A binder for this helical site on the Comamonas terminase small subunit faced a mixed surface: it had to cover nonpolar side chains while accommodating the charged and amide groups around them, which are costly to remove from water. The candidate was a nanobody. Every structure and effect described here was predicted, and none came from a measurement.

Target sequence: MNHCRPYEEGETLKDGFDTLDAFTRLHERTGTEDDFLRVSAALNVAMARAADIDQKLVDLIAPSHDVMNALRERYEQTKVMRLTPDEIAPVAEALNYAQTIMDASSPQQMLEAHNTVTRVQAEQARTKAKEKNHAG

Starting nanobody: DVQLQESGGGLVQAGGSLRLSCAASGSVNGILILGWWRQAPGKEREFVARILGGIKIKLADSVKGRFTISIDSAENTLALQMNRLKPEDTAVYYCFAFINGEYWGQGTQVTVSS

Predicted structure:
Amino acid sequence: MNHCRPYEEGETLKDGFDTLDAFTRLHERTGTEDDFLRVSAALNVAMARAADIDQKLVDLIAPSHDVMNALRERYEQTKVMRLTPDEIAPVAEALNYAQTIMDASSPQQMLEAHNTVTRVQAEQARTKAKEKNHAG
Amino acid sequence: DVQLQESGGGLVQAGGSLRLSCAASGSVNGILILGWWRQAPGKEREFVARILGGIKIKLADSVKGRFTISIDSAENTLALQMNRLKPEDTAVYYCFAFINGEYWGQGTQVTVSS
């Protein structure tokens, strides 16, 4: 595991630019699956960190996940990775909260949030594999 | 897509206890945020208690010392033990899960009579 150090200002701004670029592609034109995953990852990590700070932050970020779920479902049917006009504001607002949370958090706090998301995702995958094998 | 089923609500006198349970269709350990919210008539839905990543517990200040939240991995359920109930605890209690989105149970009524 890499060391824990305070985030440098440049690192925070760079991470925010990469996510904002992905978000821009999702709403100004057709994005890629990587663009979707980058935005989704930022929102999930922000959610885990928000839960440690204040339940109100969880409430402010949560609507963006419904939008990303709708986008994923629409992509599976259409193969078009693009947000509708109504979907832009909820994601943009949540990404602003995510940036504020990252700026106010130590590198260790953000690492813990990332690890929590990874662990939960691994458990989800393990559970799905079990259900498949049981049905077979 | 997770399905949540609450049970254990009812009518109780002030000072009494109730235990709420929430059964989940998926593994409770695969849910990022799992908890309880409540809504009294004419009020906004408010946070009661939650478990983050199956490990970190947080309770609302108004219920600290009276309510306990726990996961029973063997039964794959979330529980809320409510002690020393007060009339202001009267509400519909919702089981809540966040896993790629918000999922809510149908709610169970808790009524605390004075």

Residues were numbered sequentially along each chain, without an antibody numbering scheme. In the starting model, binder Leu32 and Ile33 of the CDR1 loop and Phe98 of CDR3 gathered around target Met47, while CDR2 lay against Ala48, Ala51 and Asp52. Each trial was built on and compared with the reference, the best design up to that point.

Trial 1, G30F + L32M + I33T, gave far lower predicted affinity. In the reference, the Gly30 backbone hydrogen-bonded to target Gln124, Leu32 covered target Met47, Ala48 and Val120, and Ile33 covered target Met47, Ala51 and Val58. The variant could not be placed reliably. Disrupted nonpolar packing was a plausible cause, but no single substitution could be blamed.

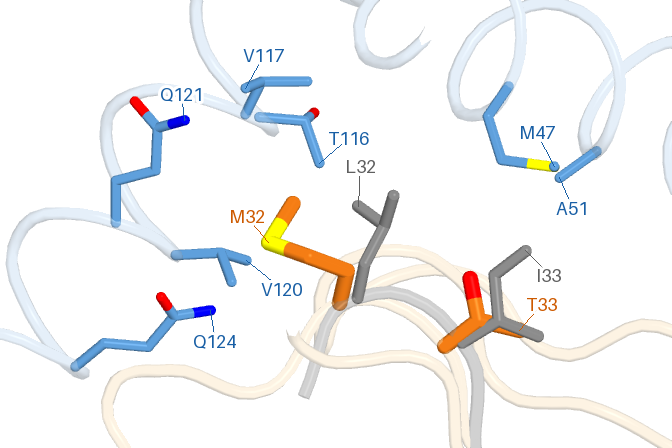
L32M and I33T are overlaid on the reference pose near target Met47, Ala51 and Val120, with old side chains gray, new ones orange and target residues blue. Each close-up shows one of several predicted models, with close polar atoms joined by dashes; the text goes by what most predictions agree on, which may be fewer bonds.

Trial 2, G30L + N100D + E102H, ranked worse. Binder Gly30 and Asn100 had made backbone hydrogen bonds to target Gln124 and Asn69, and Glu102 had rested on target Ala62, close to Asp66. Histidine might have eased the repulsion between acids, but without a dependable pose the new contacts were unknown.

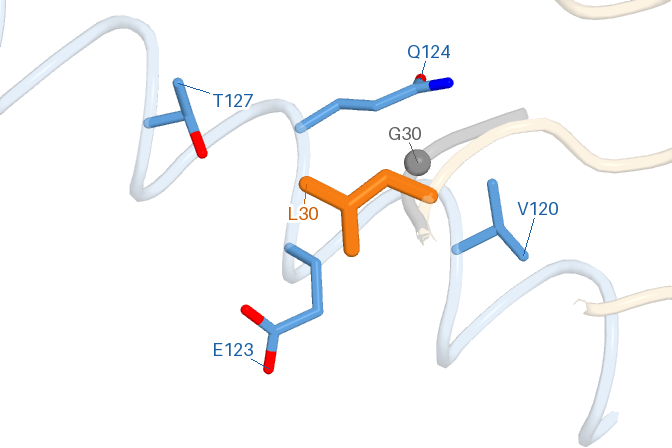
G30L is shown near target Glu123 and Gln124.

In trial 3, the predicted effect of I55T was positive, and the variant became the reference. Both side chains at this CDR2 position only grazed target Arg119, so the contacts did not explain the gain.

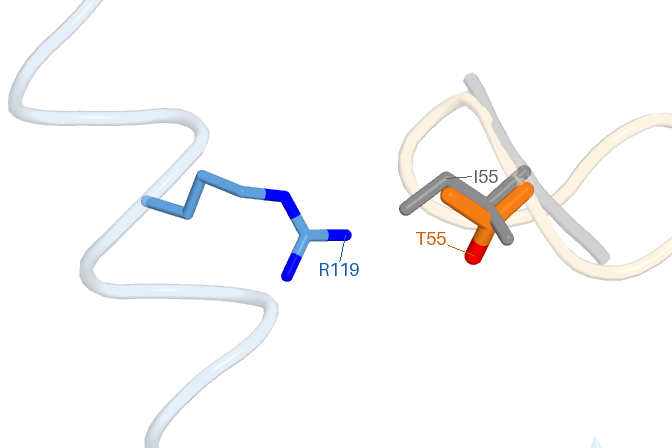
I55T is shown beside target Arg119.

Trial 4, R50W, was predicted to weaken binding. Arg50 in CDR2 had hydrogen-bonded to the backbone of target Ala51. Tryptophan lay against that alanine without the bond, the binder shifted, and its Ser27 lost a hydrogen bond to target Glu123. The new packing apparently did not repay these losses.

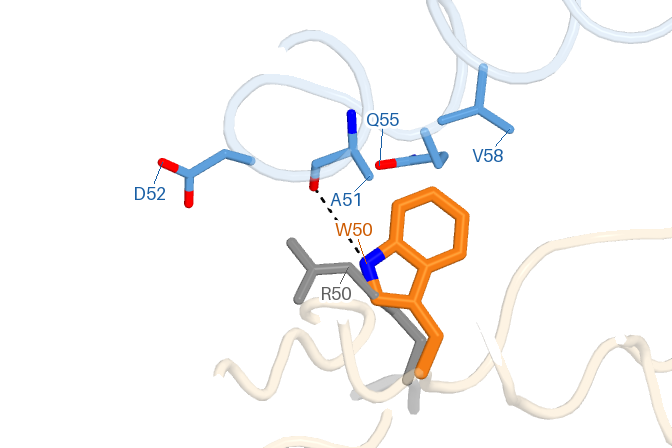
R50W is shown with target Ala51, Asp52, Gln55 and Val58.

Trial 5, S27I + G30I + I31L, scored far below the reference. Binder Ser27 and Gly30 had hydrogen-bonded to target Glu123 and Gln124, while Ile31 only brushed target Val120. No reliable pose emerged, perhaps because added hydrocarbon bulk suited this polar edge poorly.

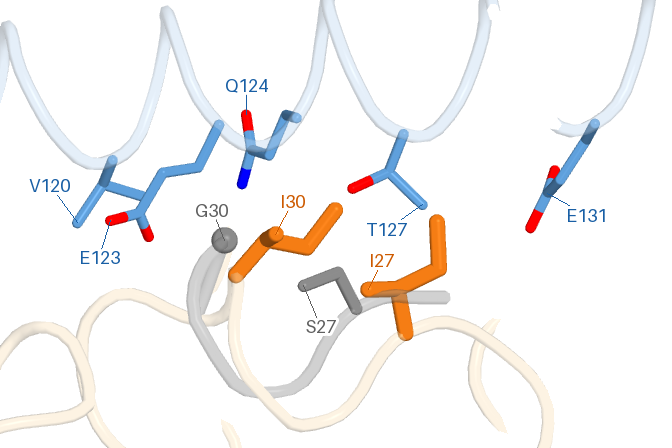
S27I and G30I appear near target Glu123, Gln124 and Thr127.

Trial 6, G30P, had a strongly negative predicted effect. Proline lacks a backbone NH and restricts loop geometry, either of which could have disrupted the bond from Gly30 to target Gln124. The variant's placement was too uncertain to confirm this.

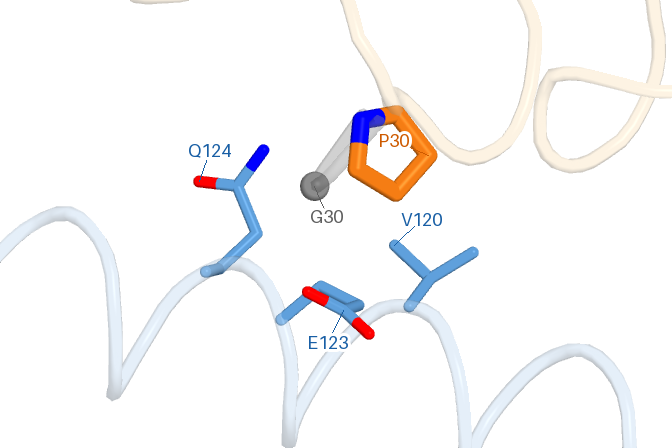
G30P is shown with target Val120, Glu123 and Gln124.

Predicted affinity was lower in trial 7, I31F + T55G + E102S. Phe31 remained marginal to target Val120, and Gly55 kept no steady contact. Ser102 removed a like charge near target Asp59 but gave up most of the contact with Ala62. Elsewhere, binder Leu52 left target Ala48, and Gly53 lost its backbone hydrogen bond to target Arg119, suggesting that CDR2 had loosened.

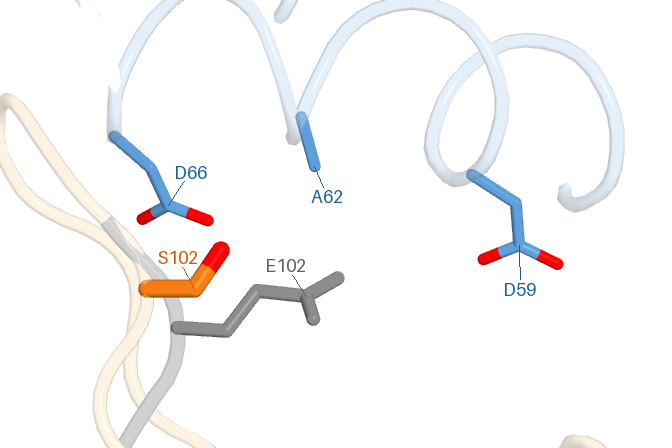
E102S is shown near target Asp59, Ala62 and Asp66.

Trial 8, L32F, ranked far worse. Leu32 had sat against target Ala48, whereas the phenylalanine variant found no convincing pose. Both side chains are nonpolar, so the size and rigidity of the ring were the likely difficulty.

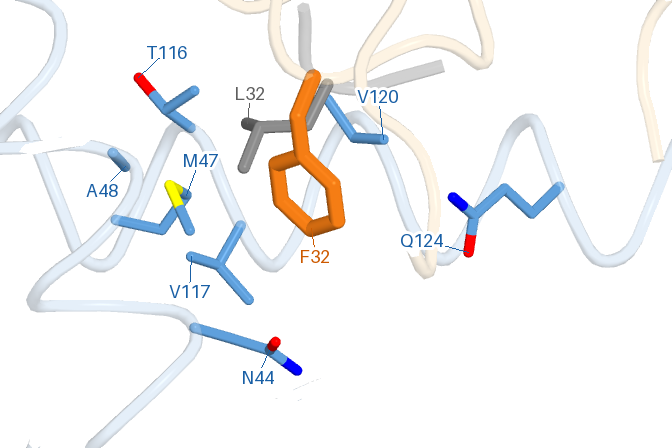
L32F appears among target Asn44, Met47, Ala48 and Val120.

Trial 9, N29D + T55I + I99S, was predicted to weaken binding greatly. Binder Asn29 had leaned on target Glu123, and Ile99 on target Gln124; the new contacts could not be assigned. Aspartate may have repelled the glutamate, serine offered less packing surface, and T55I undid an earlier gain, but their shares were unresolved.

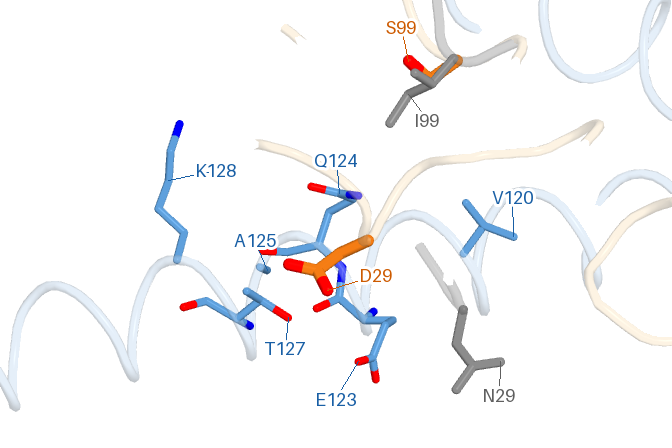
N29D and I99S are overlaid on the reference pose near target Glu123 and Gln124.

Trial 10, G30N, scored below the reference. Asn30 retained the backbone bond to target Gln124, packed against Glu123 and Gln124, and added a hydrogen bond to Thr127. Binder Ser27, however, lost its bond to target Glu123. Extra contacts at the substituted position thus did not guarantee a better design.

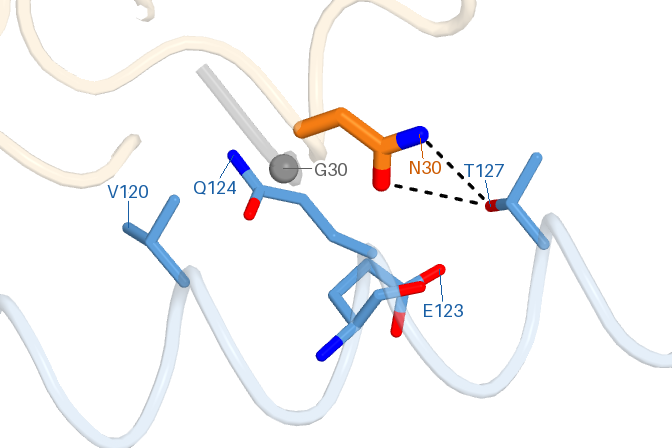
G30N is shown with target Glu123, Gln124 and Thr127.

Trial 11, G30T + L52V + K56R, gave higher predicted affinity, and all three substitutions joined Thr55 in the reference. Thr30 kept the backbone bond to target Gln124 and added packing against Glu123 and Gln124. The shorter Val52 still met target Ala48 and Ala51 but no longer Asp52. Arg56 preserved lysine's salt bridge to target Asp52 and exchanged the one to Glu112 for a hydrogen bond to Thr116, as a broad guanidinium group can engage several partners.

Binder Arg50 also gained packing on target Ala51 and a hydrogen bond to Gln55. In return, Ser27 lost its bond to target Glu123, and Ile33 and Ile99 stopped packing against target Val58 and Gln124, respectively. The net gain could be credited only to the combination.

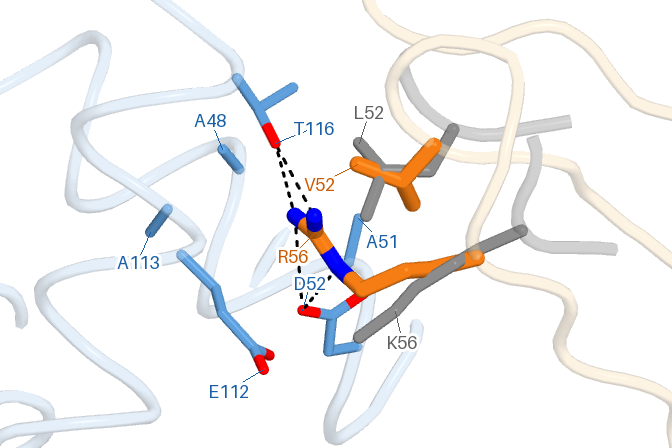
L52V and K56R are shown with target Ala48, Ala51, Asp52, Glu112 and Thr116.

Trial 12 repeated R50W, which was now predicted to strengthen binding greatly and entered the reference. Trp50 gave up arginine's hydrogen bond to target Gln55 but kept the one to the Ala51 backbone, and it spread across Ala51, Gln55 and Val58. Binder Ile33 regained target Val58, and Glu102 regained target Ala62. An indole offers both a hydrogen-bond donor and a broad face, and here it supplied both, whereas in trial 4 it had supplied only packing. The intervening substitutions presumably let it settle differently, although which of them mattered was not isolated.

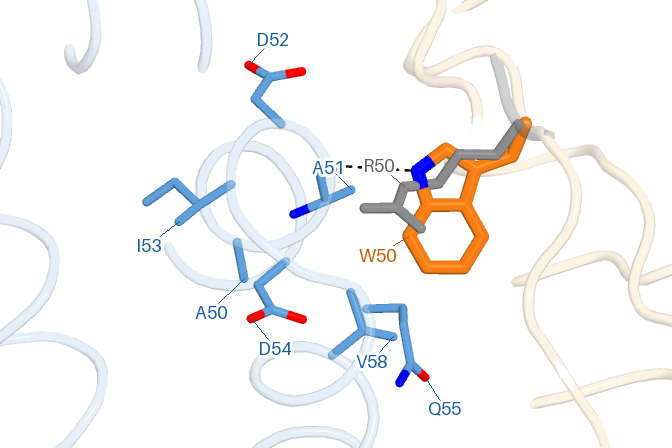
R50W is shown among target Ala51, Ile53, Gln55 and Val58.

In trial 13, the predicted effect of N100R was negative. Either residue at this CDR3 position hydrogen-bonded to target Asn69 through its backbone, so the contacts left the decline unexplained.

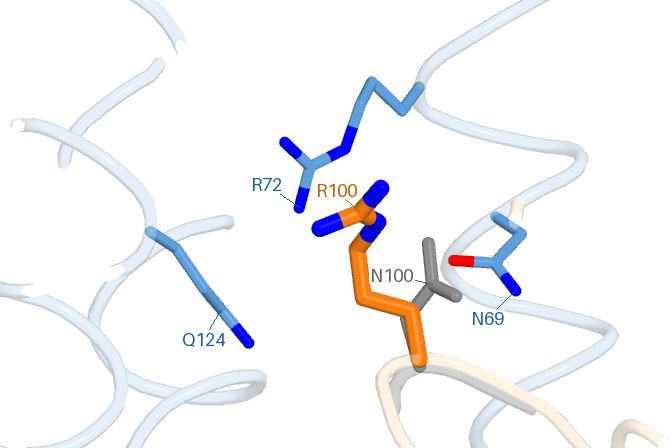
N100R is shown near target Asn69 and Arg72.

Trial 14, I31Y, left predicted affinity about unchanged, and the reference kept Ile31. Tyrosine, like isoleucine, scarcely reached target Val120, consistent with a side chain that contributed little to the interface.

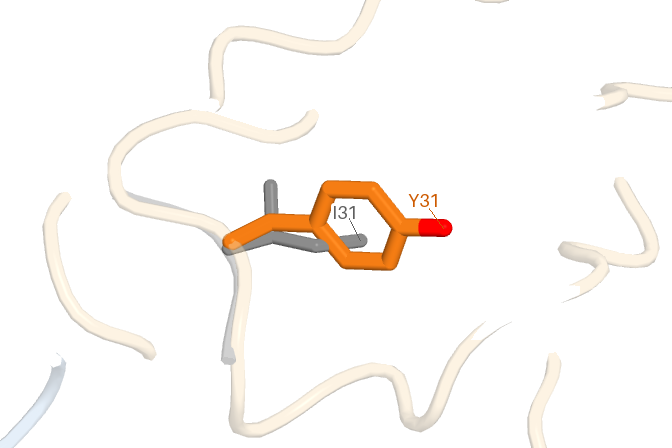
I31Y is shown with no target residue close enough to draw.

Trial 15, V52A + K58Y + F98S, scored far below the reference. Binder Val52 had touched target Ala51, Lys58 had hydrogen-bonded to the backbone of target Ile53, and Phe98 had covered target Met47, Ala62 and His65. The variant had no trustworthy pose. Losing nonpolar surface, the lysine's bond or both could have been responsible.

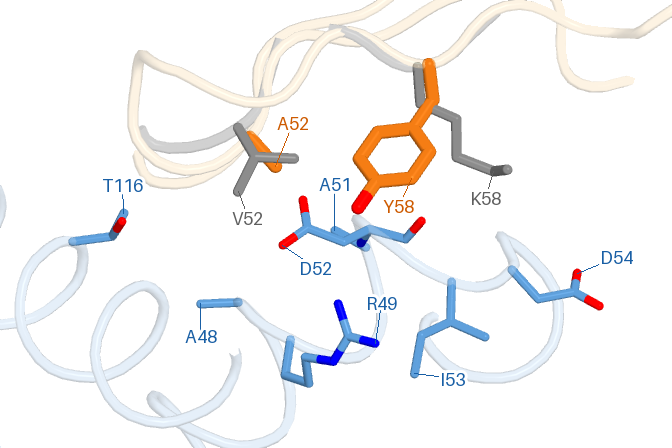
V52A and K58Y are overlaid on the reference pose near target Ala51, Asp52 and Ile53.

Trial 16, L32I, ranked worse. Leu32 had packed against target Met47 and Ala48; isoleucine kept Ala48 but traded Met47 for Asn44 and Val120. Together with L32F, this suggested that the position depended on leucine's shape as well as its nonpolar character.

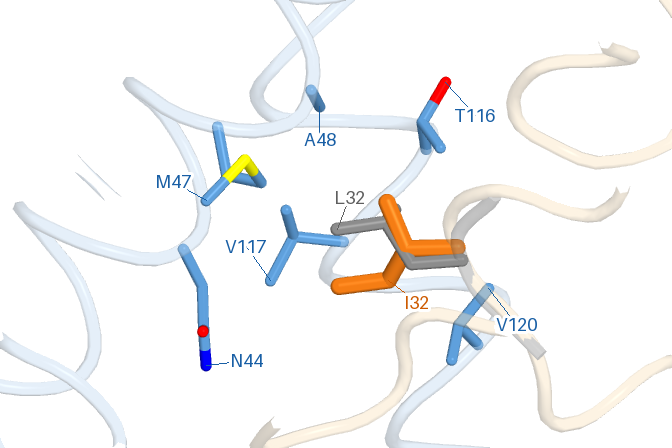
L32I is shown with target Asn44, Met47, Ala48 and Val120.

The best design overall came from trial 12 and carried G30T + R50W + L52V + I55T + K56R. It ranked far better than the start, and its interface was predicted with confidence.

Final nanobody: DVQLQESGGGLVQAGGSLRLSCAASGSVNTILILGWWRQAPGKEREFVAWIVGGTRIKLADSVKGRFTISIDSAENTLALQMNRLKPEDTAVYYCFAFINGEYWGQGTQVTVSS

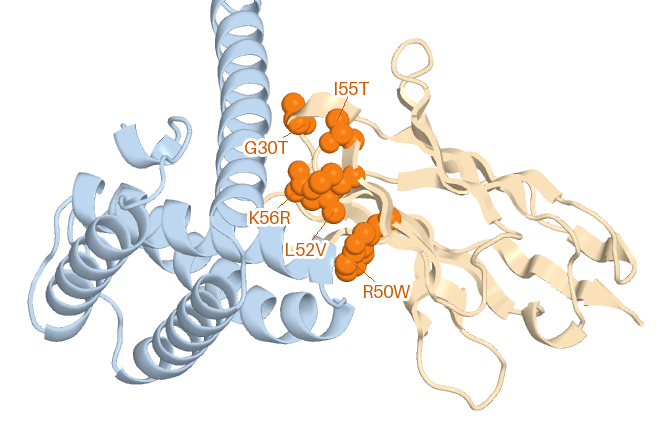
The final complex is shown with the target pale blue, the binder pale orange and the side chains that differ from the start as orange spheres.

For this target, the predictions favored a nonpolar center, with binder Leu32, Ile33 and Phe98 around target Met47, and Trp50 and Val52 over target Ala51. Tryptophan helped only in the background containing Thr30, Val52 and Arg56, where it both packed and hydrogen-bonded. Framework Trp37 and Phe47 added aromatic surface against target Gln55. Around this center, the favored design placed a positive side chain at position 56 against target Asp52, Lys58 at the backbone of target Ile53, and threonine at peripheral position 55. The backbones of binder residues 30, 53 and 100 bonded to target Gln124, Arg119 and Asn69, respectively.

The predictions disfavored phenylalanine or isoleucine at binder position 32, proline or asparagine at 30, and arginine at 100. Large nonpolar residues at 30, an acid at 29 and removal of the ring at 98 also accompanied losses, though only in combination with other substitutions.